Substitutions in a minibinder against a Nonlabens response regulator

The binder covers two patches on its target, a DNA-binding response regulator from Nonlabens. One is polar and rich in lysine and arginine, and meets the binder's first helix and the early part of its second. The other is more hydrophobic and meets the far end of the second helix.

Target sequence: MNVFLADHHPVFRRGLKSLMKDVKEYTVKGKAESGKDLIENVKAAKADIVLLEIDLPESKGIGEVRDLRAQFPNIKVLVVSCHPEEMYAASAIKAGANGYISKVKSSKEIKKAIAKVARGEQYLSEEILASLNSGRKNGVMKFKKLSKREIEVLNLLSKGLRNKDVAKELNINEKTVSTYKNRLLKKLKATSIADLIHQARIMQLAN

Starting binder: SELERVEKIIEEAEDRMYARVAVINKEWRRLEKAGKKKEAAAAFRREKGVVAAHDREDAPDYNRAQELWIEEVYDLLHQ

Predicted starting complex, target first:
């Protein structure tokens, strides 16, 4: 089984290789430190499974899962990320991932997740599975569709524009810009504008 | 799919809400320019009321979309 490591931290990639070294069936065939040329590099490696960090430089975040599945219908994708599973795990599955595991899990749990996905099974933590099975709305990331106007505001904020500059650009009241920002923060459960912009990129909610 | 239908309903309702906010913003600018500060403050309060009313009216559709979205994730996990 050809394994591809998409993660920008060399120490973490070495750790993943170490977890797999006692399993003869696994061969690490390639790596990527960014989303740039990710699809091309995965193809060249003839990867059967990708271990993917969604917070890669120059990447579409969860959008990379969709692209991998579209280009390689039989590929397996396990997301291995430092980002909260309650925010991203369900969206990763919906995008076509075979599993999501947090980097804060033990090496034993990460090894189990890799083995499960490599067998063609799916992996999620017990906490996320319990939330999905019980229908608990606050246990996983809620549905987050942005309106056209919210996307416009988000794109201007991403360029570093302040409220007054956004207001001028959209020809609206500066107080109304604050209303749009508060709705965005609420929709994405973001704690700051920087957090908002970062989450929107990972979720591929805007340009 | 039913999720796509509900998503469209939510999107159209949000577009209508923001269109009303834009109309109130044009009125607010006119009133400020005319020095009518009381009326400008009332216009901003109406904007807040439009947003609050939208949030109340949209809640059932939003909850429905959330349920459908979770069901789709669950179905994918049990294929």
């Amino acid at each position: 089984m050809n394994v591809f490591l998409a993660d920008h931290h060399p120490v973490f990639r070495r750790g993943l290789k170490s977890l797999m070294k006692d399993v003869k069936e696994y061969t690490v065939k390639g790596k990527a430190e960014s989303g740039k040329d990710l699809i091309e590099n995965v193809k060249a490696a003839k990867a059967d499974i990708v271990l993917l960090e969604i917070d890669l430089p120059e990447s579409k975040g969860i959008g990379e899962v969709r692209d991998l599945r579209a280009q390689f219908p039989n590929i397996k994708v396990l997301v291995v990320s430092c980002h909260p599973e309650e925010m991203y795990a369900a969206s990763a599955i919906k995008a076509g991932a075979n599993g999501y595991i947090s980097k804060v899990k033990s090496s034993k749990e990460i090894k189990k997740a890799i083995a499960k996905v490599a067998r063609g099974e799916q992996y999620l933590s017990e906490e996320i599975l319990a939330s999905l099975n019980s229908g608990r709305k606050n246990g996983v990331m809620k549905f987050k569709k942005l309106s056209k106007r919210e996307i416009e505001v988000l794109n201007l904020l991403s360029k570093g524009l302040r409220n007054k500059d956004v207001a001028k650009e959209l020809n609206i009241n500066e107080k109304t810009v604050s209303t749009y920002k508060n709705r965005l923060l609420k929709k994405l459960k973001a704690t700051s504008i920087a957090d908002l912009i970062h989450q929107a990129r990972i979720m591929q909610l805007a340009n | 799919s039913e999720l796509e239908r509900v998503e469209k309903i939510i999107e159209e309702a949000e577009d209508r809400m923001y269109a009303r906010v834009a109309v109130i913003n044009k009125e607010w600018r006119r009133l400020e320019k005319a020095g009518k500060k009381k009326e400008a403050a009332a216009a901003f309060r109406r904007e807040k009321g439009v947003v609050a009313a939208h949030d109340r009216e949209d809640a059932p559709d939003y909850n429905r979309a959330q349920e459908l979205w979770i069901e789709e994730v669950y179905d994918l996990l049990h294929q």

All structures and binding effects described here come from computer modelling, not from experiments. Each variant is compared with its parent, the best design up to that point. Residues numbered up to 79 are the binder's, and every target residue named is numbered 90 or higher.

1. What do Glu14Lys and Glu47Leu do to the starting binder? Prediction: The variant binds much more weakly. In the parent, Glu14 forms salt bridges with target Arg183 and Lys187, and Glu47 hydrogen-bonds to Thr176. The model cannot place the variant reliably, so its contacts are unknown. Lysine would plausibly be repelled by the basic residues, and a leucine side chain cannot hydrogen-bond.

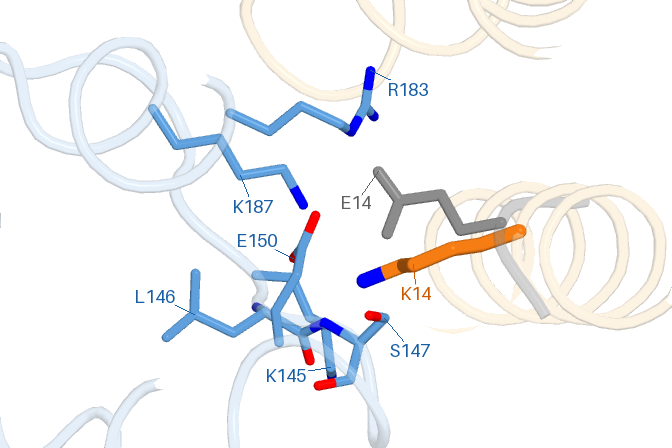
Glu14Lys near target Glu150, Arg183 and Lys187, with the variant laid onto the parent's pose; in close-ups the old side chain is gray, the new one orange and the target's residues blue. Only one of the repeated predictions is pictured each time, with dashes for its possible hydrogen bonds; the text counts only contacts that most of the models share.

2. How does the binder respond to Asn25Asp, Arg29Gln and Asp58Asn? Prediction: It binds much more tightly, and this variant becomes the parent. Asp25 keeps the hydrogen bonds to target Thr176 and the Asn173 backbone, and adds one to the Asn173 side chain. Gln29, like the arginine, bonds to the Asn171 backbone. Position 58 has no lasting contact either way. A more negative first helix may suit this basic patch, though no substitution is tested alone.

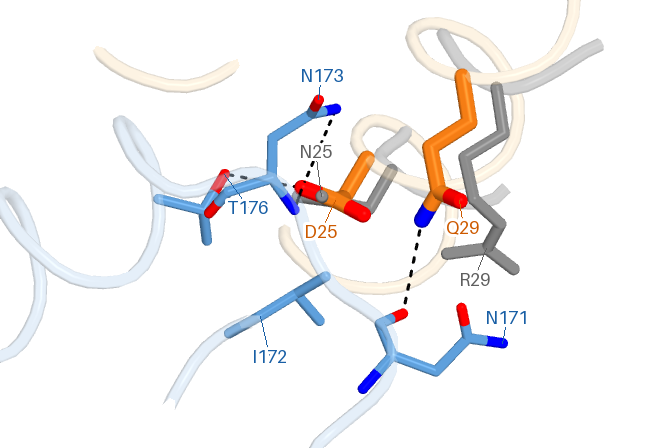
Asn25Asp and Arg29Gln beside target Asn171, Ile172, Asn173 and Thr176.

3. What follows from Gln66Asp and Tyr74Leu in the second helix? Prediction: Binding tightens, and both substitutions are carried forward. Tyr74 only grazes target Asn133 and Arg136, whereas Leu74 rests against Leu132, a natural hydrophobic partner. Asp66 gives up the glutamine's contacts with Gly139 and Met141 but stays against Lys142, where a negative charge is probably welcome.

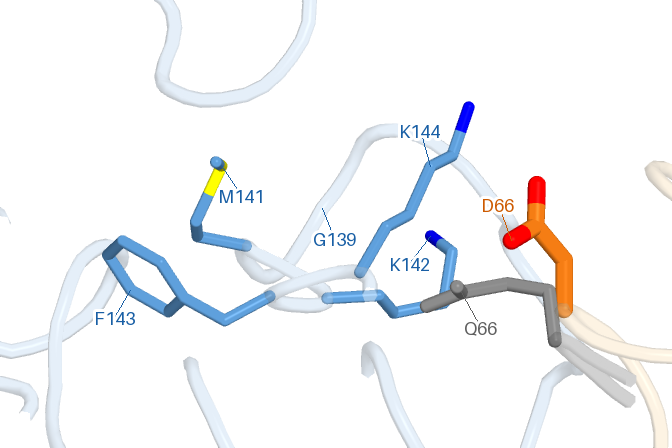
Gln66Asp by target Gly139, Met141, Lys142 and Lys144.

4. What is the effect of Asp25His with Phe44Gln? Prediction: Binding is far weaker. His25 still bonds to target Thr176 but loses the aspartate's hydrogen bonds to Asn173, while Gln44 lies against Lys175 as the phenylalanine does. Binder Tyr18 also loses its bond to Arg183, suggesting that the bulkier histidine may disturb the fit further along the helix.

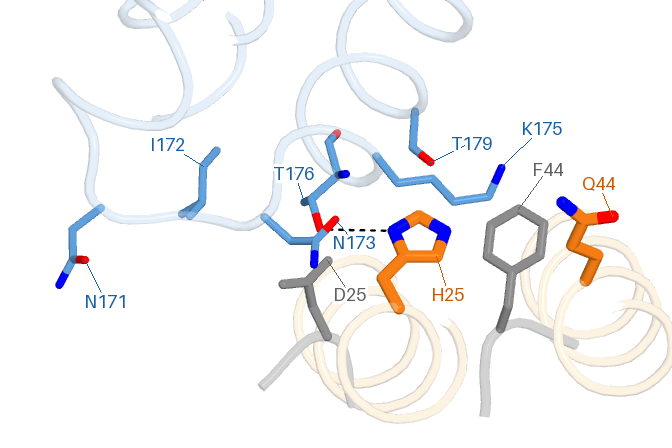
Asp25His and Phe44Gln near target Asn173, Lys175 and Thr176.

5. How do Glu14Trp and Asp55Glu affect binding? Prediction: The variant binds much more weakly. No dependable model of the complex emerges, so only the parent's contacts offer clues. Tryptophan cannot replace the salt bridge from Glu14 to target Lys187, and the longer Glu55 may misplace the charge that Asp55 offers to Arg183.

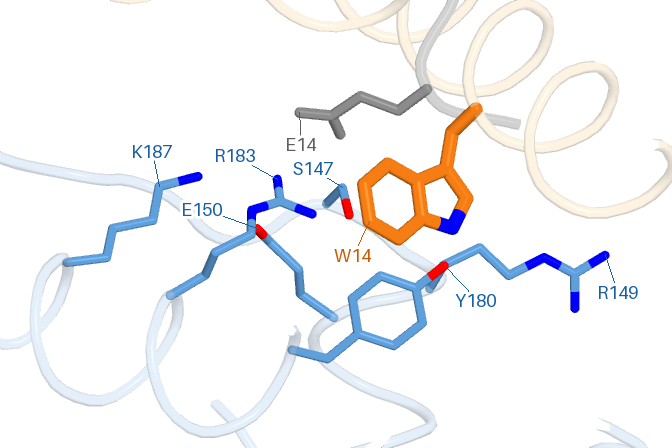
Glu14Trp among target Ser147, Glu150, Arg183 and Lys187.

6. What happens with Glu7Asp and Leu76Asn? Prediction: Binding is about the same, and the parent stays. The shorter Asp7 loses the salt bridge to target Lys145. Leu76 lies against Ile93 and Lys94, and Asn76 instead hydrogen-bonds to their backbone, which may compensate for the lost hydrophobic contact.

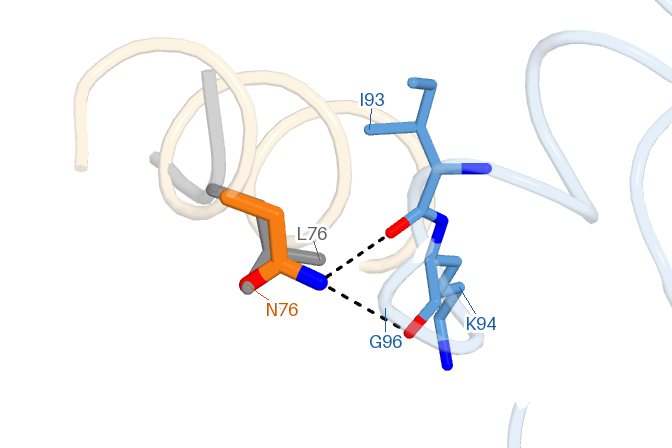
Leu76Asn next to target Ile93 and Lys94.

7. What comes of Ala22His and Trp28Leu in the first helix? Prediction: This variant binds more tightly and takes over as the parent. Neither residue at position 22 holds a contact with the target. Leu28 keeps the tryptophan's contact with target Asn173 but not with Lys175. Elsewhere, binder Glu14 regains a salt bridge to Arg183 and Lys26 bonds to the Asn171 backbone, so the smaller side chain may let the helix settle better.

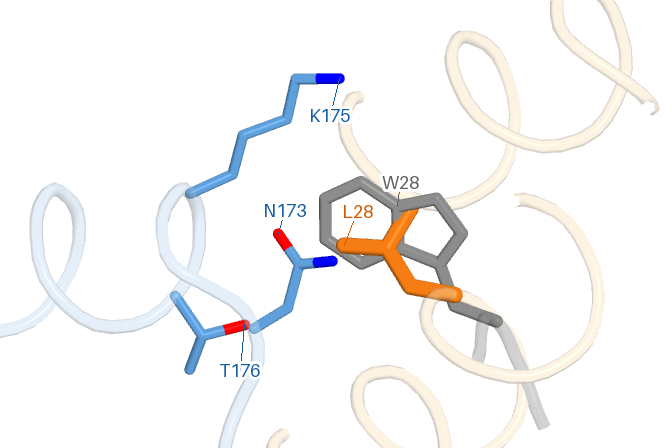
Trp28Leu beside target Asn173, Lys175 and Thr176.

8. How does the design fare with Met17Trp and Glu47Asn? Prediction: It binds far more weakly. Trp17 leans on target Arg183 just as the methionine does. Glu47 hydrogen-bonds to Thr176 and Thr179, but the shorter, neutral Asn47 only brushes Thr179. That loss is a likely cause, although binder Tyr18 also loses its bond to Arg183.

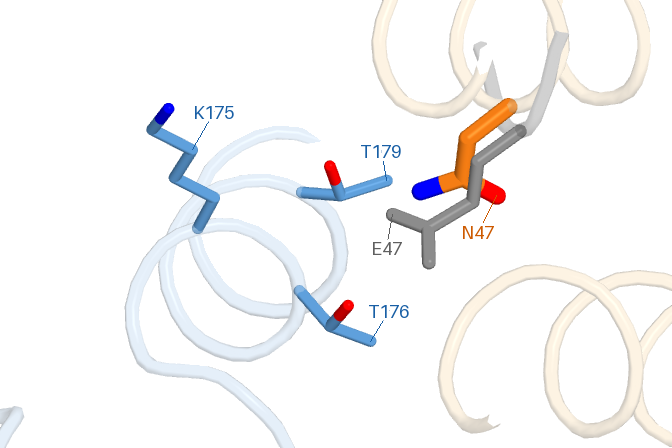
Glu47Asn near target Lys175, Thr176 and Thr179.

9. What do Gln29Lys and Trp69Glu do together? Prediction: Much weaker binding results. In the parent, Gln29 bonds to the backbone of target Asn171, and Trp69 spreads over Ala90, Ser91, Lys94 and Lys142. The binder shifts position, and neither new residue finds a stable partner. Altering both patches at once may leave too little to hold the original arrangement.

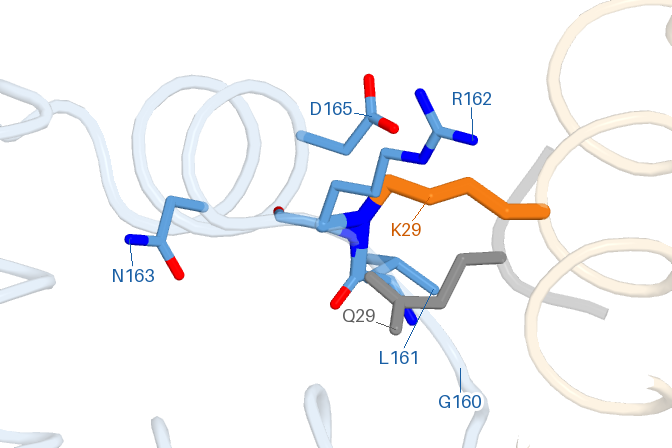
Gln29Lys near target Leu161, Arg162 and Asn163, with the parent laid onto the variant's pose.

10. What is the result of Tyr18Val and Glu47Asp? Prediction: The variant binds much more weakly. Tyr18 lies against target Ser147 and Tyr180 and hydrogen-bonds to Glu150 and Arg183, whereas the small Val18 touches only Ile172. Asp47 keeps the charge but loses the bonds to Thr176 and Thr179, which suggests that reach matters at this position.

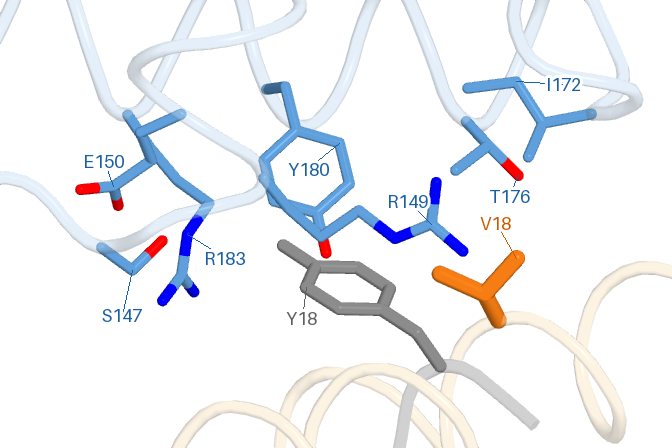
Tyr18Val among target Glu150, Ile172, Tyr180 and Arg183.

11. How do Glu14His and Asp66Gly change things? Prediction: Binding weakens sharply. His14 hydrogen-bonds to target Lys187, but the glutamate's salt bridges to Lys187 and Arg183 are gone. Gly66 loses the aspartate's contact with Lys142 and salt bridge to Lys144, and glycine tends to loosen a helix. Both substitutions remove an acid facing basic residues, which probably explains the drop.

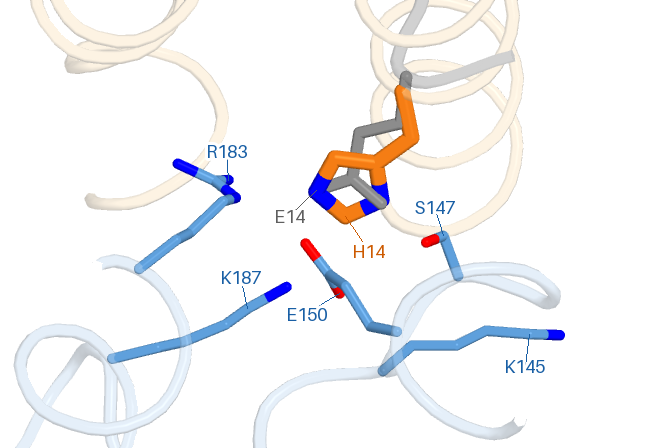
Glu14His by target Ser147, Arg183 and Lys187.

12. What happens when Val21His, Leu28His and Tyr62Phe are combined? Prediction: The design binds far more weakly. His21 gains a hydrogen bond to target Tyr180, but His28 only skims Asn173, where the leucine sits snugly. Position 62 is marginal before and after. Binder Lys26 loses its bond to Asn171 and Glu32 its salt bridge to Lys175, so the histidines may nudge the first helix out of place.

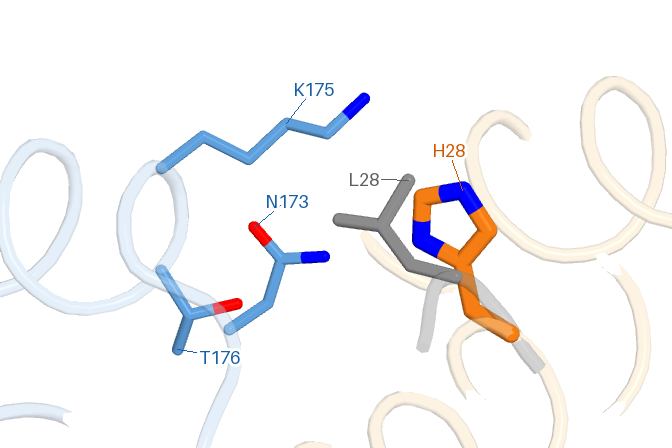
Leu28His next to target Asn173, Lys175 and Thr176.

13. What effect do Ile70Glu and Leu76Gln have? Prediction: Binding is weaker. Glu70 stays against target Leu132 but loses the isoleucine's contact with Lys142, and Gln76 keeps Ile93 while losing Lys94 and a backbone bond to Gln122. Since polar Asn76 is tolerated in variant 6, a charge beside hydrophobic Leu132 may be the larger problem.

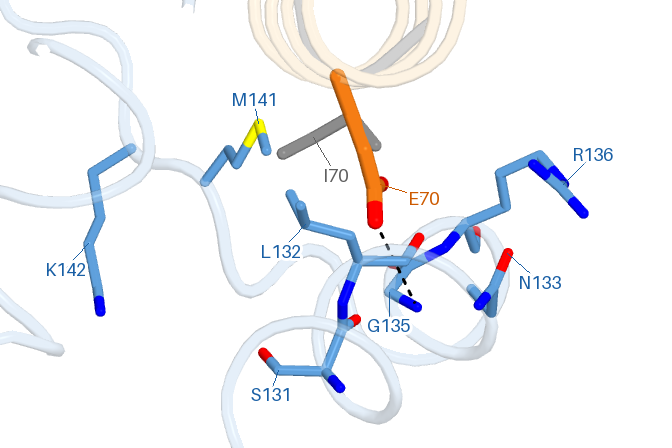
Ile70Glu near target Leu132, Met141 and Lys142.

14. What do Glu7Trp, Lys26Leu and Leu77Trp bring? Prediction: Binding is essentially unchanged, so the parent is kept. Trp7 lies against target Phe143 and Lys145, where the glutamate hardly makes contact. Trp77 leaves Ile93, keeps Leu124 and reaches Gln122, Tyr123 and Leu129. Leu26 loses the bond to the Asn171 backbone. The gains and losses may cancel.

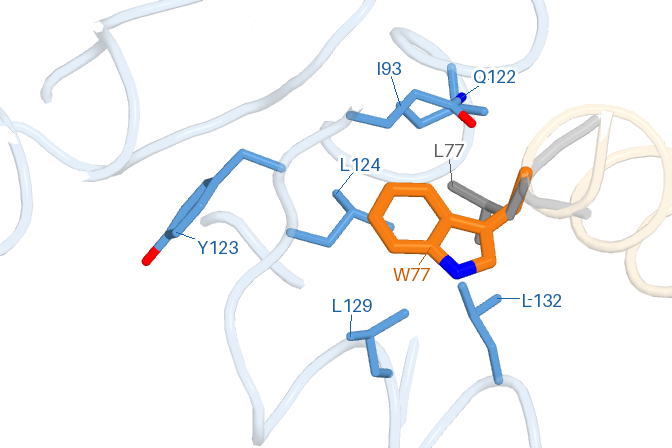
Leu77Trp among target Ile93, Tyr123, Leu124 and Leu129.

15. How does a variant with Phe44Glu, Trp69Glu and Leu76Thr compare? Prediction: It binds more weakly. Glu44 still lies along target Lys175, and Thr76 retains only Ile93. Glu69 here forms salt bridges with Lys94 and Lys144 and touches Met141, but binder Asp66 loses its own bridge to Lys144. The new charge pairs apparently fail to repay the lost tryptophan and leucine surface.

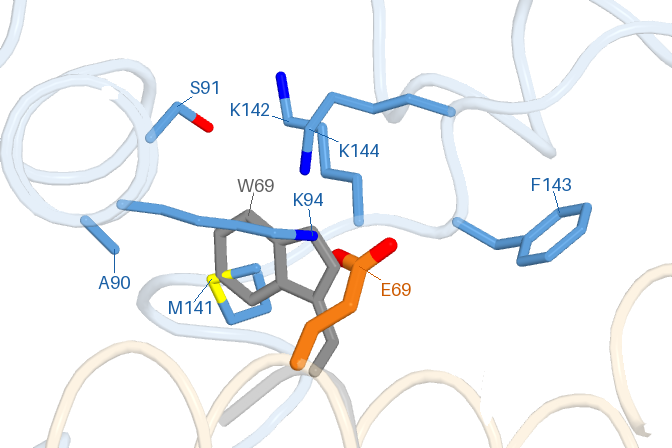
Trp69Glu near target Ala90, Lys94, Met141 and Lys144.

16. What follows from Ile70Val and Leu74Thr? Prediction: There is no appreciable change in binding, and the parent remains. Val70 keeps target Lys142 but no longer reaches Leu132, which Thr74 meets only faintly. Close contact with Leu132 from these positions therefore seems dispensable, at least with small, uncharged replacements.

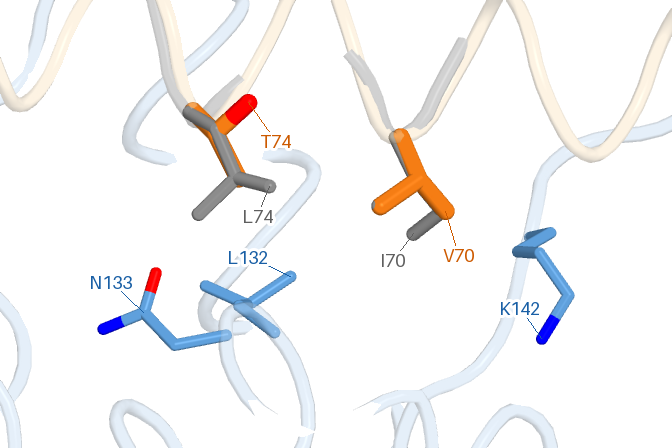
Ile70Val and Leu74Thr beside target Leu132, Asn133 and Lys142.

17. What is the outcome of Phe44Leu and Glu72Asp? Prediction: The variant binds much more weakly. In the parent, Phe44 rests on target Lys175 and Glu72 forms a salt bridge with Lys94. Shorter side chains might fall short of these lysines, but the variant's placement is too uncertain to tell, and the contacts do not explain so large a loss.

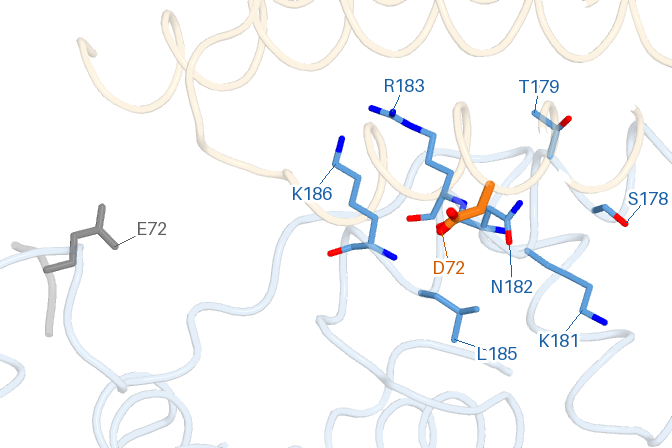
Glu72Asp, with the variant laid onto the parent's pose, shown with target Thr179, Asn182, Arg183 and Lys186.

The best design overall is variant 7, which is predicted to bind much more tightly than the starting binder. It carries Ala22His, Asn25Asp, Trp28Leu, Arg29Gln, Asp58Asn, Gln66Asp and Tyr74Leu.

Final binder: SELERVEKIIEEAEDRMYARVHVIDKELQRLEKAGKKKEAAAAFRREKGVVAAHDRENAPDYNRADELWIEEVLDLLHQ

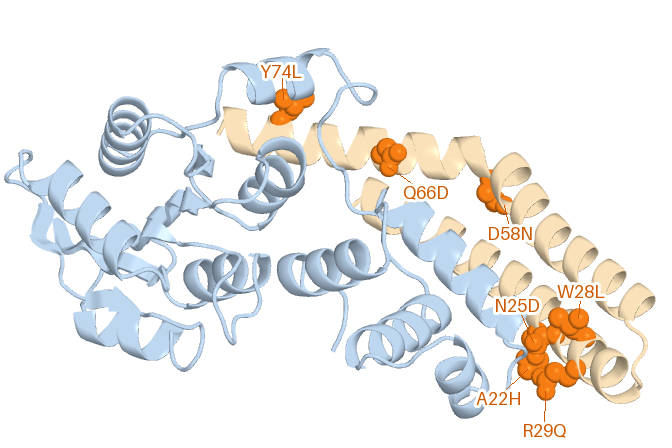
The final complex, with the target pale blue, the binder pale orange and side chains that differ from the start as orange spheres.

What does this target want from a binder? Every variant combines substitutions, so single positions are judged by inference. On the basic patch, the predictions favor well-placed acids: Glu14 for target Arg183 and Lys187, Asp55 for Arg183 and Lys186, and a full-length Glu47 for Thr176 and Thr179. They favor Tyr18 reaching Glu150 and Arg183, compact Asp25, Leu28 and Gln29 along the target's Asn171 to Asn173 loop, and Phe44 against Lys175.

Around the other patch, the predictions favor Trp69 over target Ala90 and Lys94, Glu72 paired with Lys94, and Asp66 paired with Lys144. Hydrophobic Val73, Leu76 and Leu77 cover Ile93, while positions 70 and 74 accept smaller uncharged residues. The changes to avoid are removing or shortening the key acids, shrinking Tyr18, placing histidine at 21, 25 or 28, and putting charge at 69 or 70. Extra aromatic bulk at 7 and 77 brings no predicted gain in the combination tried.